# Substitutions in an antibody Fv modelled against a PLAT domain-containing protein

The target is a PLAT domain-containing protein from an unclassified Rathayibacter.

Target sequence: METDRDVVAILSLNANADDDGGHVEATLARPALPTAITFECLGDGVIDLEIGSLSTAGGPTTRTTTTLEAIDCADGPHEIDPASLGEKPISTVEATASNADGDTAWFLTIHGDINAS

Starting Fv, numbered sequentially along each chain: VH: DVQLQESGPSLVKPSQTLSLTCSVTGDSVSRGIWSWIRKFPGNRLEYMGYVDSGGDTYYNPSLKSRISITRDTSKNQYYLDLNSVTTEDTATYYCANFHLEYWGQGTLVTVSA VL: DIVLTQSPATLSVTPGNSVSLSCRASQSIGNYLHWYQQKSHESPRLLIKYVKYRASGIPSRFSGSGSGTDFTLSINSVETEDFGMYFCQQSDNLPLTFGGGTKLEIK

All structures and effects described here are computational predictions, with no laboratory measurement behind them.

## 1. Light-chain N31K

If the Fv takes on light-chain N31K, its engagement with the target is predicted to improve. In CDR-L1, N31 hydrogen-bonds to target E50, whereas K31 forms salt bridges with target E50 and E94 and hydrogen-bonds to target T96. A long, positive side chain probably suits these acidic strand residues. Elsewhere, heavy-chain Y50 gains a hydrogen bond to target T61, and light-chain Y50 gains contact with target E25. This variant becomes the baseline.

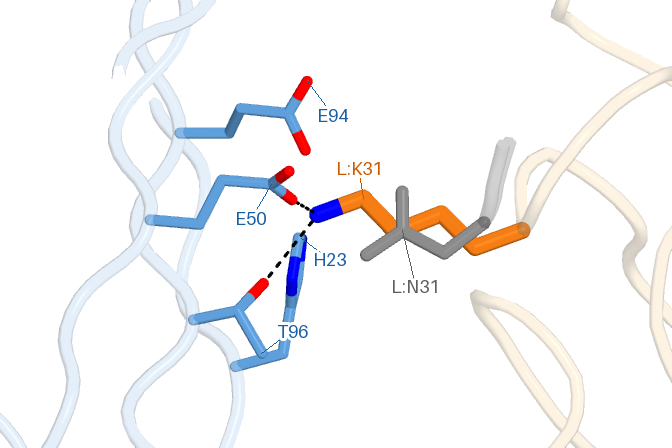
Light-chain N31K with target H23, E50, E94 and T96, showing the old side chain in gray, the new one in orange and target residues in blue. Each close-up shows one of several predicted models, with close polar atoms joined by dashes; a bond that most other predictions lack is treated as absent in the text.

## 2. Heavy-chain D52L and light-chain D92N

With heavy-chain D52L and light-chain D92N, the modelled hold on the target loosens sharply. In the baseline, D52 (CDR-H2) hydrogen-bonds to target T56, and the backbone of D92 (CDR-L3) hydrogen-bonds to target R63. The variant cannot be placed reliably on the target. Leucine's side chain cannot hydrogen-bond, and asparagine removes a negative charge near an arginine, so either could be responsible. Neither is kept.

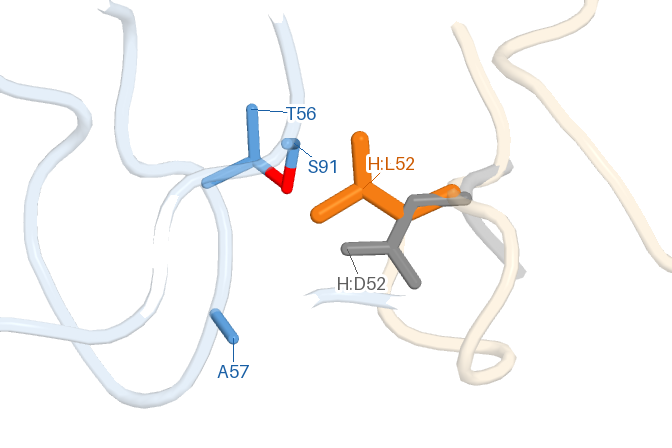
Heavy-chain D52L laid onto the baseline pose, with target T56, A57 and S91.

## 3. Heavy-chain G32A

Introduced into the baseline, heavy-chain G32A roughly preserves predicted binding. G32 in CDR-H1 makes a backbone-to-backbone hydrogen bond with target A29, while A32 only grazes target T27. Heavy-chain D56 gains contact with target A57, which may offset the lost bond. The baseline keeps glycine.

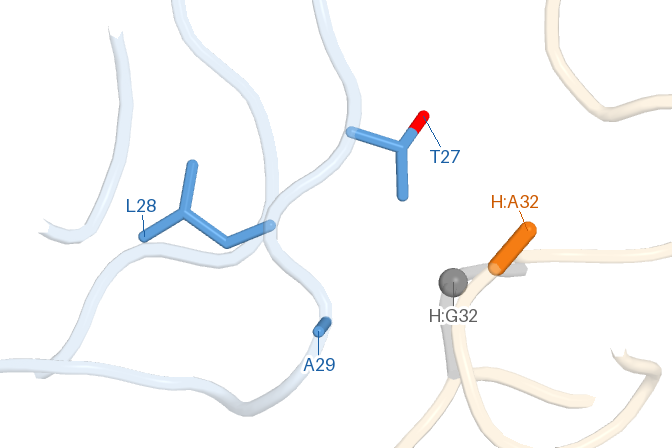
Heavy-chain G32A with target T27, L28 and A29.

## 4. Heavy-chain I33M and light-chain S91R

Evaluated in silico, heavy-chain I33M with light-chain S91R looks like a major downgrade. Baseline I33 (CDR-H1) rests against target T27, and the backbone of light-chain S91 (CDR-L3) hydrogen-bonds to target R63. No dependable complex emerges for the variant. Methionine replaces a branched side chain with a flexible one, and arginine adds bulk and charge, but this pairing cannot separate their effects. Both are discarded.

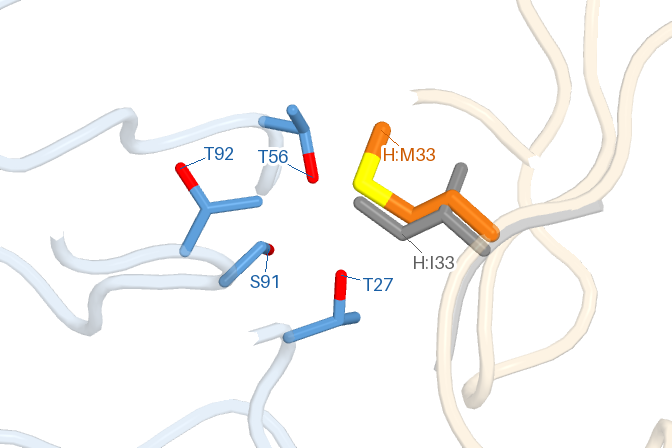
Heavy-chain I33M with target T27, T56, S91 and T92.

## 5. Light-chain Y32V

The variant carrying light-chain Y32V is predicted to bind far more loosely than the baseline. Y32 in CDR-L1 lies against target R63 and hydrogen-bonds to target E94. With valine, the binding mode becomes uncertain. A short aliphatic side chain offers neither a broad face for the arginine nor a hydroxyl for the glutamate, which may explain the loss. Tyrosine stays.

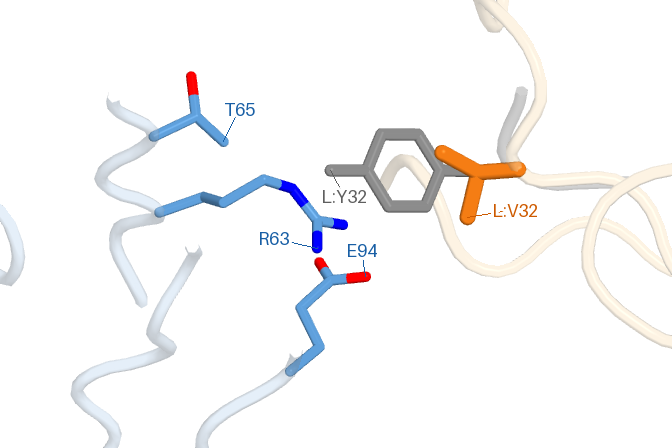
Light-chain Y32V laid onto the baseline pose, with target R63, T65 and E94.

## 6. Light-chain Y53R

If the Fv takes on light-chain Y53R, its engagement is expected to be severely impaired. Y53 in CDR-L2 covers target G22, H23 and T96, and the arginine variant has no trustworthy placement. This patch probably favors a flat aromatic ring over a flexible, charged side chain. The substitution is not adopted.

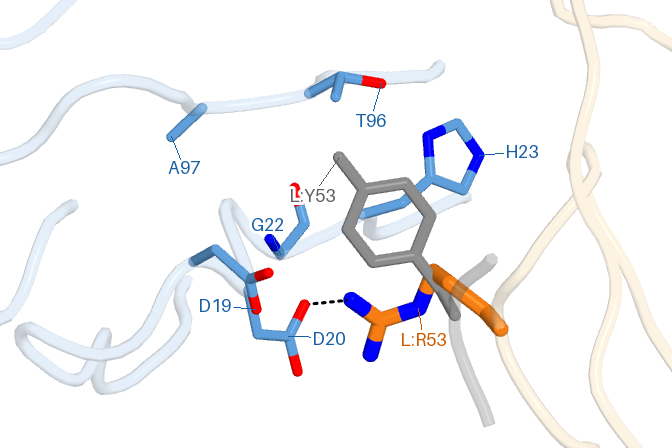
Light-chain Y53R with target D19, D20, G22, H23, T96 and A97.

## 7. Light-chain S91R

With light-chain S91R alone, the computed hold on the target weakens drastically. The serine bonds to target R63 through its backbone, which arginine could also do in principle, yet the complex cannot be modelled with confidence. Crowding of CDR-L3 or repulsion from target R63 are possible causes. S91R is thus sufficient for a loss like that of variant 4, leaving the effect of heavy-chain I33M unknown. Serine is retained.

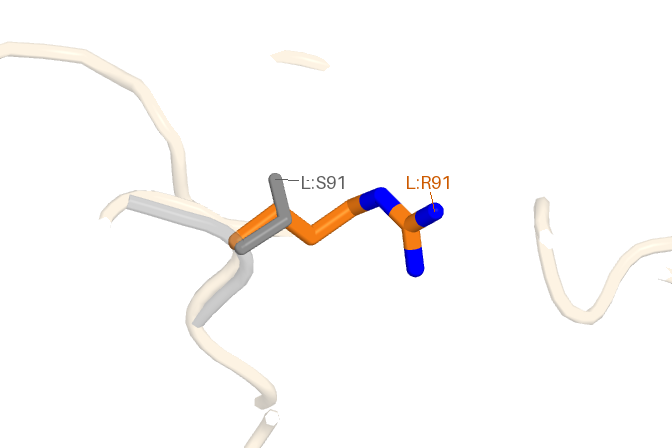
Light-chain S91R laid onto the baseline pose, with no target residue close enough to be drawn.

## 8. Heavy-chain Y50G

Engineered into the baseline, heavy-chain Y50G greatly loosens predicted binding. Y50 in CDR-H2 sits against target T56 and hydrogen-bonds to target T61, both loop residues. The glycine variant yields no reliable arrangement. Removing the whole side chain probably leaves a gap beside T56 and may make the binder's backbone more flexible. The baseline is unchanged.

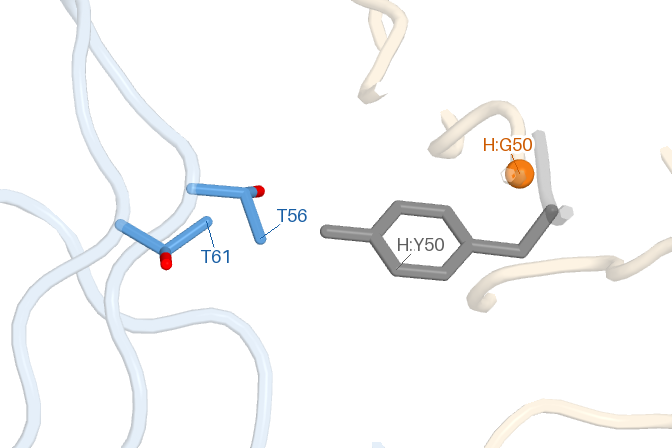
Heavy-chain Y50G with target T56 and T61.

## 9. Light-chain Y32N

Assessed computationally, light-chain Y32N looks like a steep downgrade. The tyrosine's contacts with target R63 and E94 again give way to an uncertain binding mode. Asparagine can hydrogen-bond but fares poorly, as valine does, suggesting that polarity cannot replace the ring's size and reach. It is not carried forward.

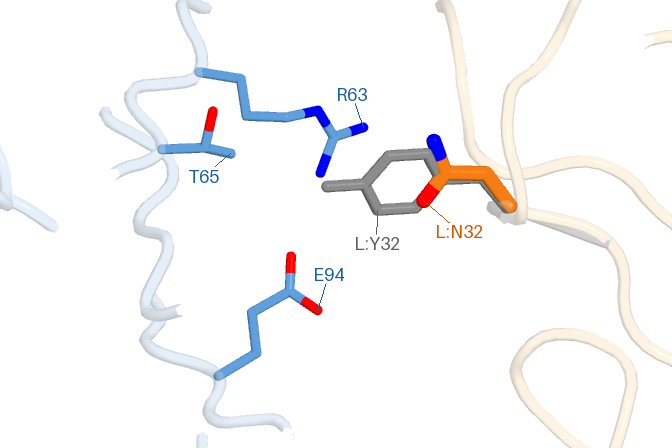
Light-chain Y32N laid onto the baseline pose, with target R63, T65 and E94.

## 10. Heavy-chain Y50F

The variant carrying heavy-chain Y50F is predicted to bind about as tightly as the baseline. F50 keeps the contact with target T56 and gives up the hydrogen bond to target T61. Together with the glycine result, this suggests that the ring matters and its hydroxyl is dispensable. The baseline keeps tyrosine.

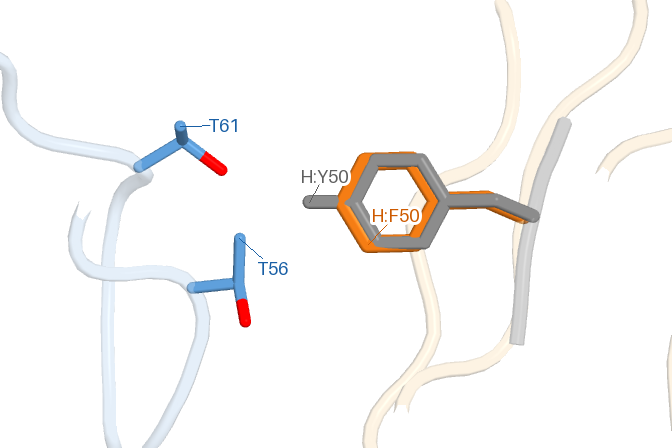
Heavy-chain Y50F with target T56 and T61.

## 11. Heavy-chain R31W and H99N

If the Fv takes on heavy-chain R31W and H99N, its modelled engagement is impaired. W31 in CDR-H1 contacts target A29, as the arginine does. In CDR-H3, H99 lies against target E25 and T92, whereas N99 only brushes E25. Also lost are the contacts of heavy-chain I33 with target T27 and heavy-chain F98 with target T92, along with the backbone hydrogen bond from light-chain D92 to target R63. Poorer packing against the strands may explain the decline, although neither substitution is isolated. Both are dropped.

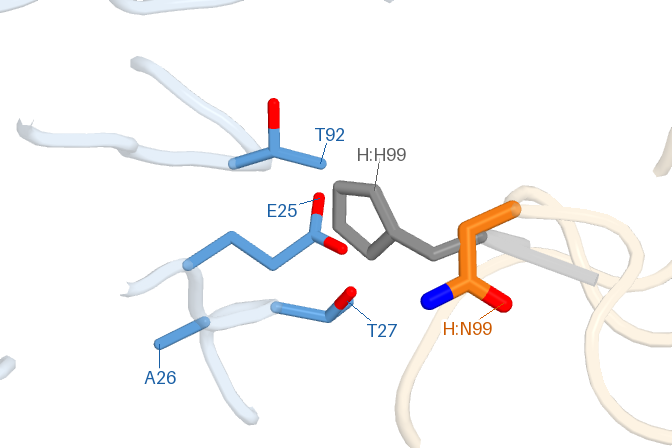
Heavy-chain H99N with target E25, A26, T27 and T92.

## 12. Light-chain Y32K and Y50F

With light-chain Y32K and Y50F, the predicted hold on the target loosens markedly. Baseline Y32 engages target R63 and E94, while light-chain Y50 (CDR-L2) contacts target H23 and E25 and hydrogen-bonds to E25. The variant's position on the target is unresolved. Lysine removes the ring and brings positive charge near R63, and phenylalanine removes the hydroxyl available to E25. The earlier Y32 results make the lysine a suspect, without clearing Y50F. Neither is kept.

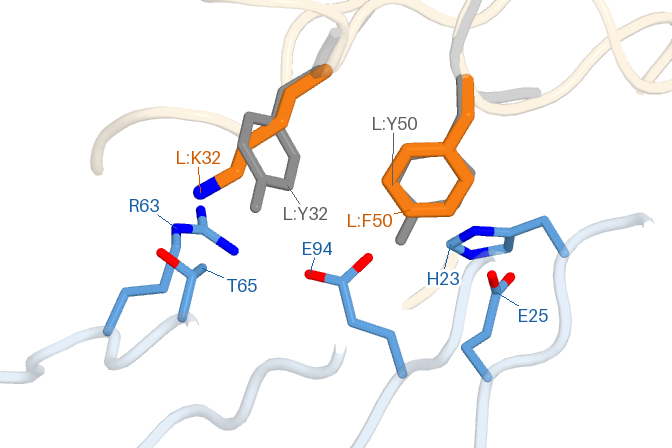
Light-chain Y32K and Y50F laid onto the baseline pose, with target H23, E25, R63, T65 and E94.

## 13. Heavy-chain H99F and light-chain L94E

Introduced together, heavy-chain H99F and light-chain L94E tighten predicted binding. F99 retains the histidine's contacts with target E25 and T92 and extends to target A26 and T27, plausibly because a larger, nonpolar ring covers more of the strand. In CDR-L3, L94 leans on target T61, whereas light-chain E94 hydrogen-bonds to it. Either change or both may supply the gain. This variant becomes the baseline.

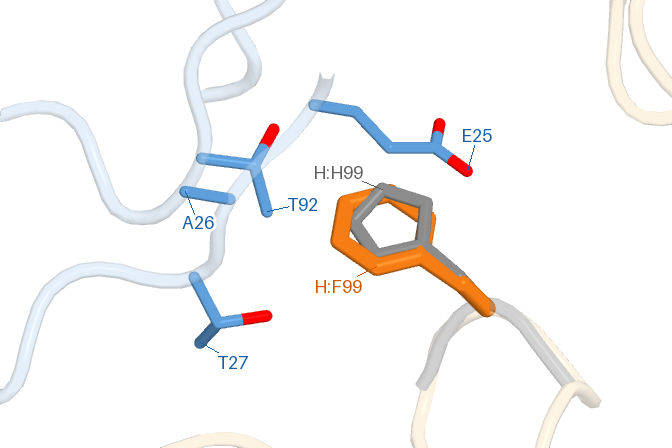
Heavy-chain H99F with target E25, A26, T27 and T92.

## 14. Light-chain Y53Q

Examined in silico, light-chain Y53Q looks like a downgrade. Q53 touches target H23 and hydrogen-bonds to its backbone, but lacks the tyrosine's contacts with target G22 and T96. Light-chain K31 also loses its salt bridge with target E94. The new bond apparently does not compensate, consistent with the preference for a ring suggested by Y53R. Tyrosine remains.

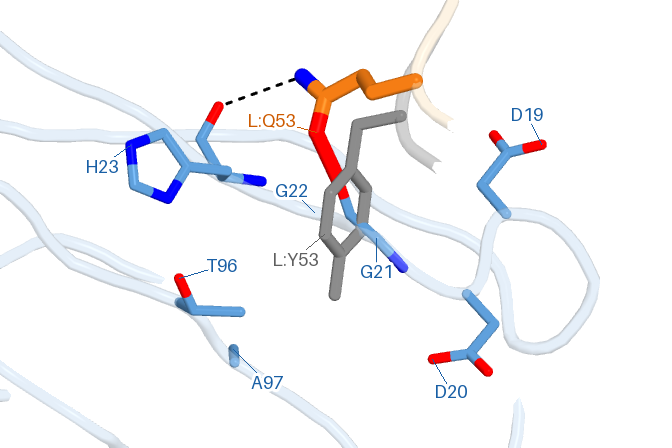
Light-chain Y53Q with target D19, D20, G21, G22, H23, T96 and A97.

## 15. Heavy-chain G32Q and Y50F

The variant carrying heavy-chain G32Q and Y50F is predicted to bind more tightly than the baseline. G32 here only skims target T27, L28 and A29, and Q32 just grazes T27. F50 stays against target T56 without the hydrogen bond to target T61. Heavy-chain D56 gains contact with target A57, while heavy-chain F99 loses contact with target T27. These contacts do not readily explain the gain. Y50F alone is about neutral on an earlier baseline, but G32Q is never tested alone, so credit stays with the pair. Both are carried forward.

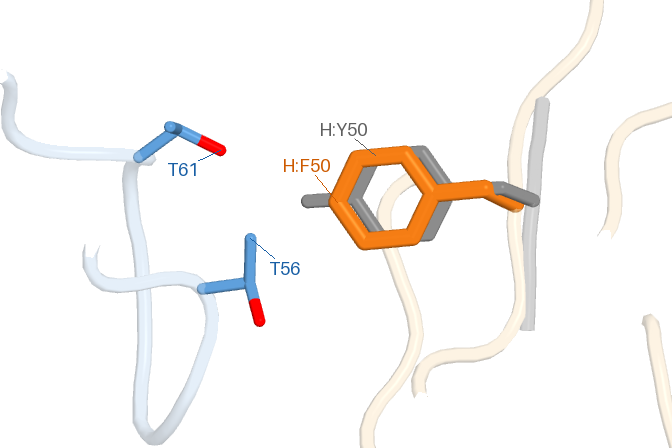
Heavy-chain Y50F with target T56 and T61.

## Final design and target preferences

Variant 15 is the best design overall, with a confidently modelled interface and far better predicted binding than the starting Fv. It carries heavy-chain G32Q, Y50F and H99F and light-chain N31K and L94E.

Final Fv: VH: DVQLQESGPSLVKPSQTLSLTCSVTGDSVSRQIWSWIRKFPGNRLEYMGFVDSGGDTYYNPSLKSRISITRDTSKNQYYLDLNSVTTEDTATYYCANFFLEYWGQGTLVTVSA VL: DIVLTQSPATLSVTPGNSVSLSCRASQSIGKYLHWYQQKSHESPRLLIKYVKYRASGIPSRFSGSGSGTDFTLSINSVETEDFGMYFCQQSDNEPLTFGGGTKLEIK

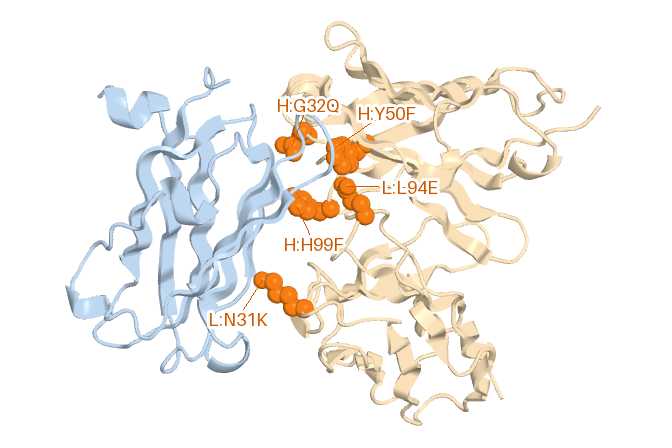
The final complex, with the target in pale blue, the binder in pale orange and side chains that differ from the start as orange spheres.

The predictions favor aromatic rings at light-chain 32 against target R63, at light-chain 53 over target G22 and H23, and at heavy-chain 50 against target T56, where either tyrosine or phenylalanine serves. They also favor lysine at light-chain 31, paired with target E50 and E94. Phenylalanine at heavy-chain 99, over target E25, A26 and T92, is supported jointly with glutamate at light-chain 94, bonded to target T61. Glutamine at heavy-chain 32 is supported only alongside heavy-chain F50.

The final model also retains the hydrogen bonds of heavy-chain D52 to target T56 and light-chain Y50 to target E25, and the backbone bonds of light-chain S91 and D92 to target R63. Light-chain D92 forms a salt bridge with R63 as well. Of these residues, only S91 is tested singly.

The predictions disfavor removing the ring at light-chain 32, light-chain 53 or heavy-chain 50, and placing arginine at light-chain 91. Positive charge is therefore no general remedy on this acidic target: it is predicted to help where it reaches carboxylates without displacing an aromatic contact.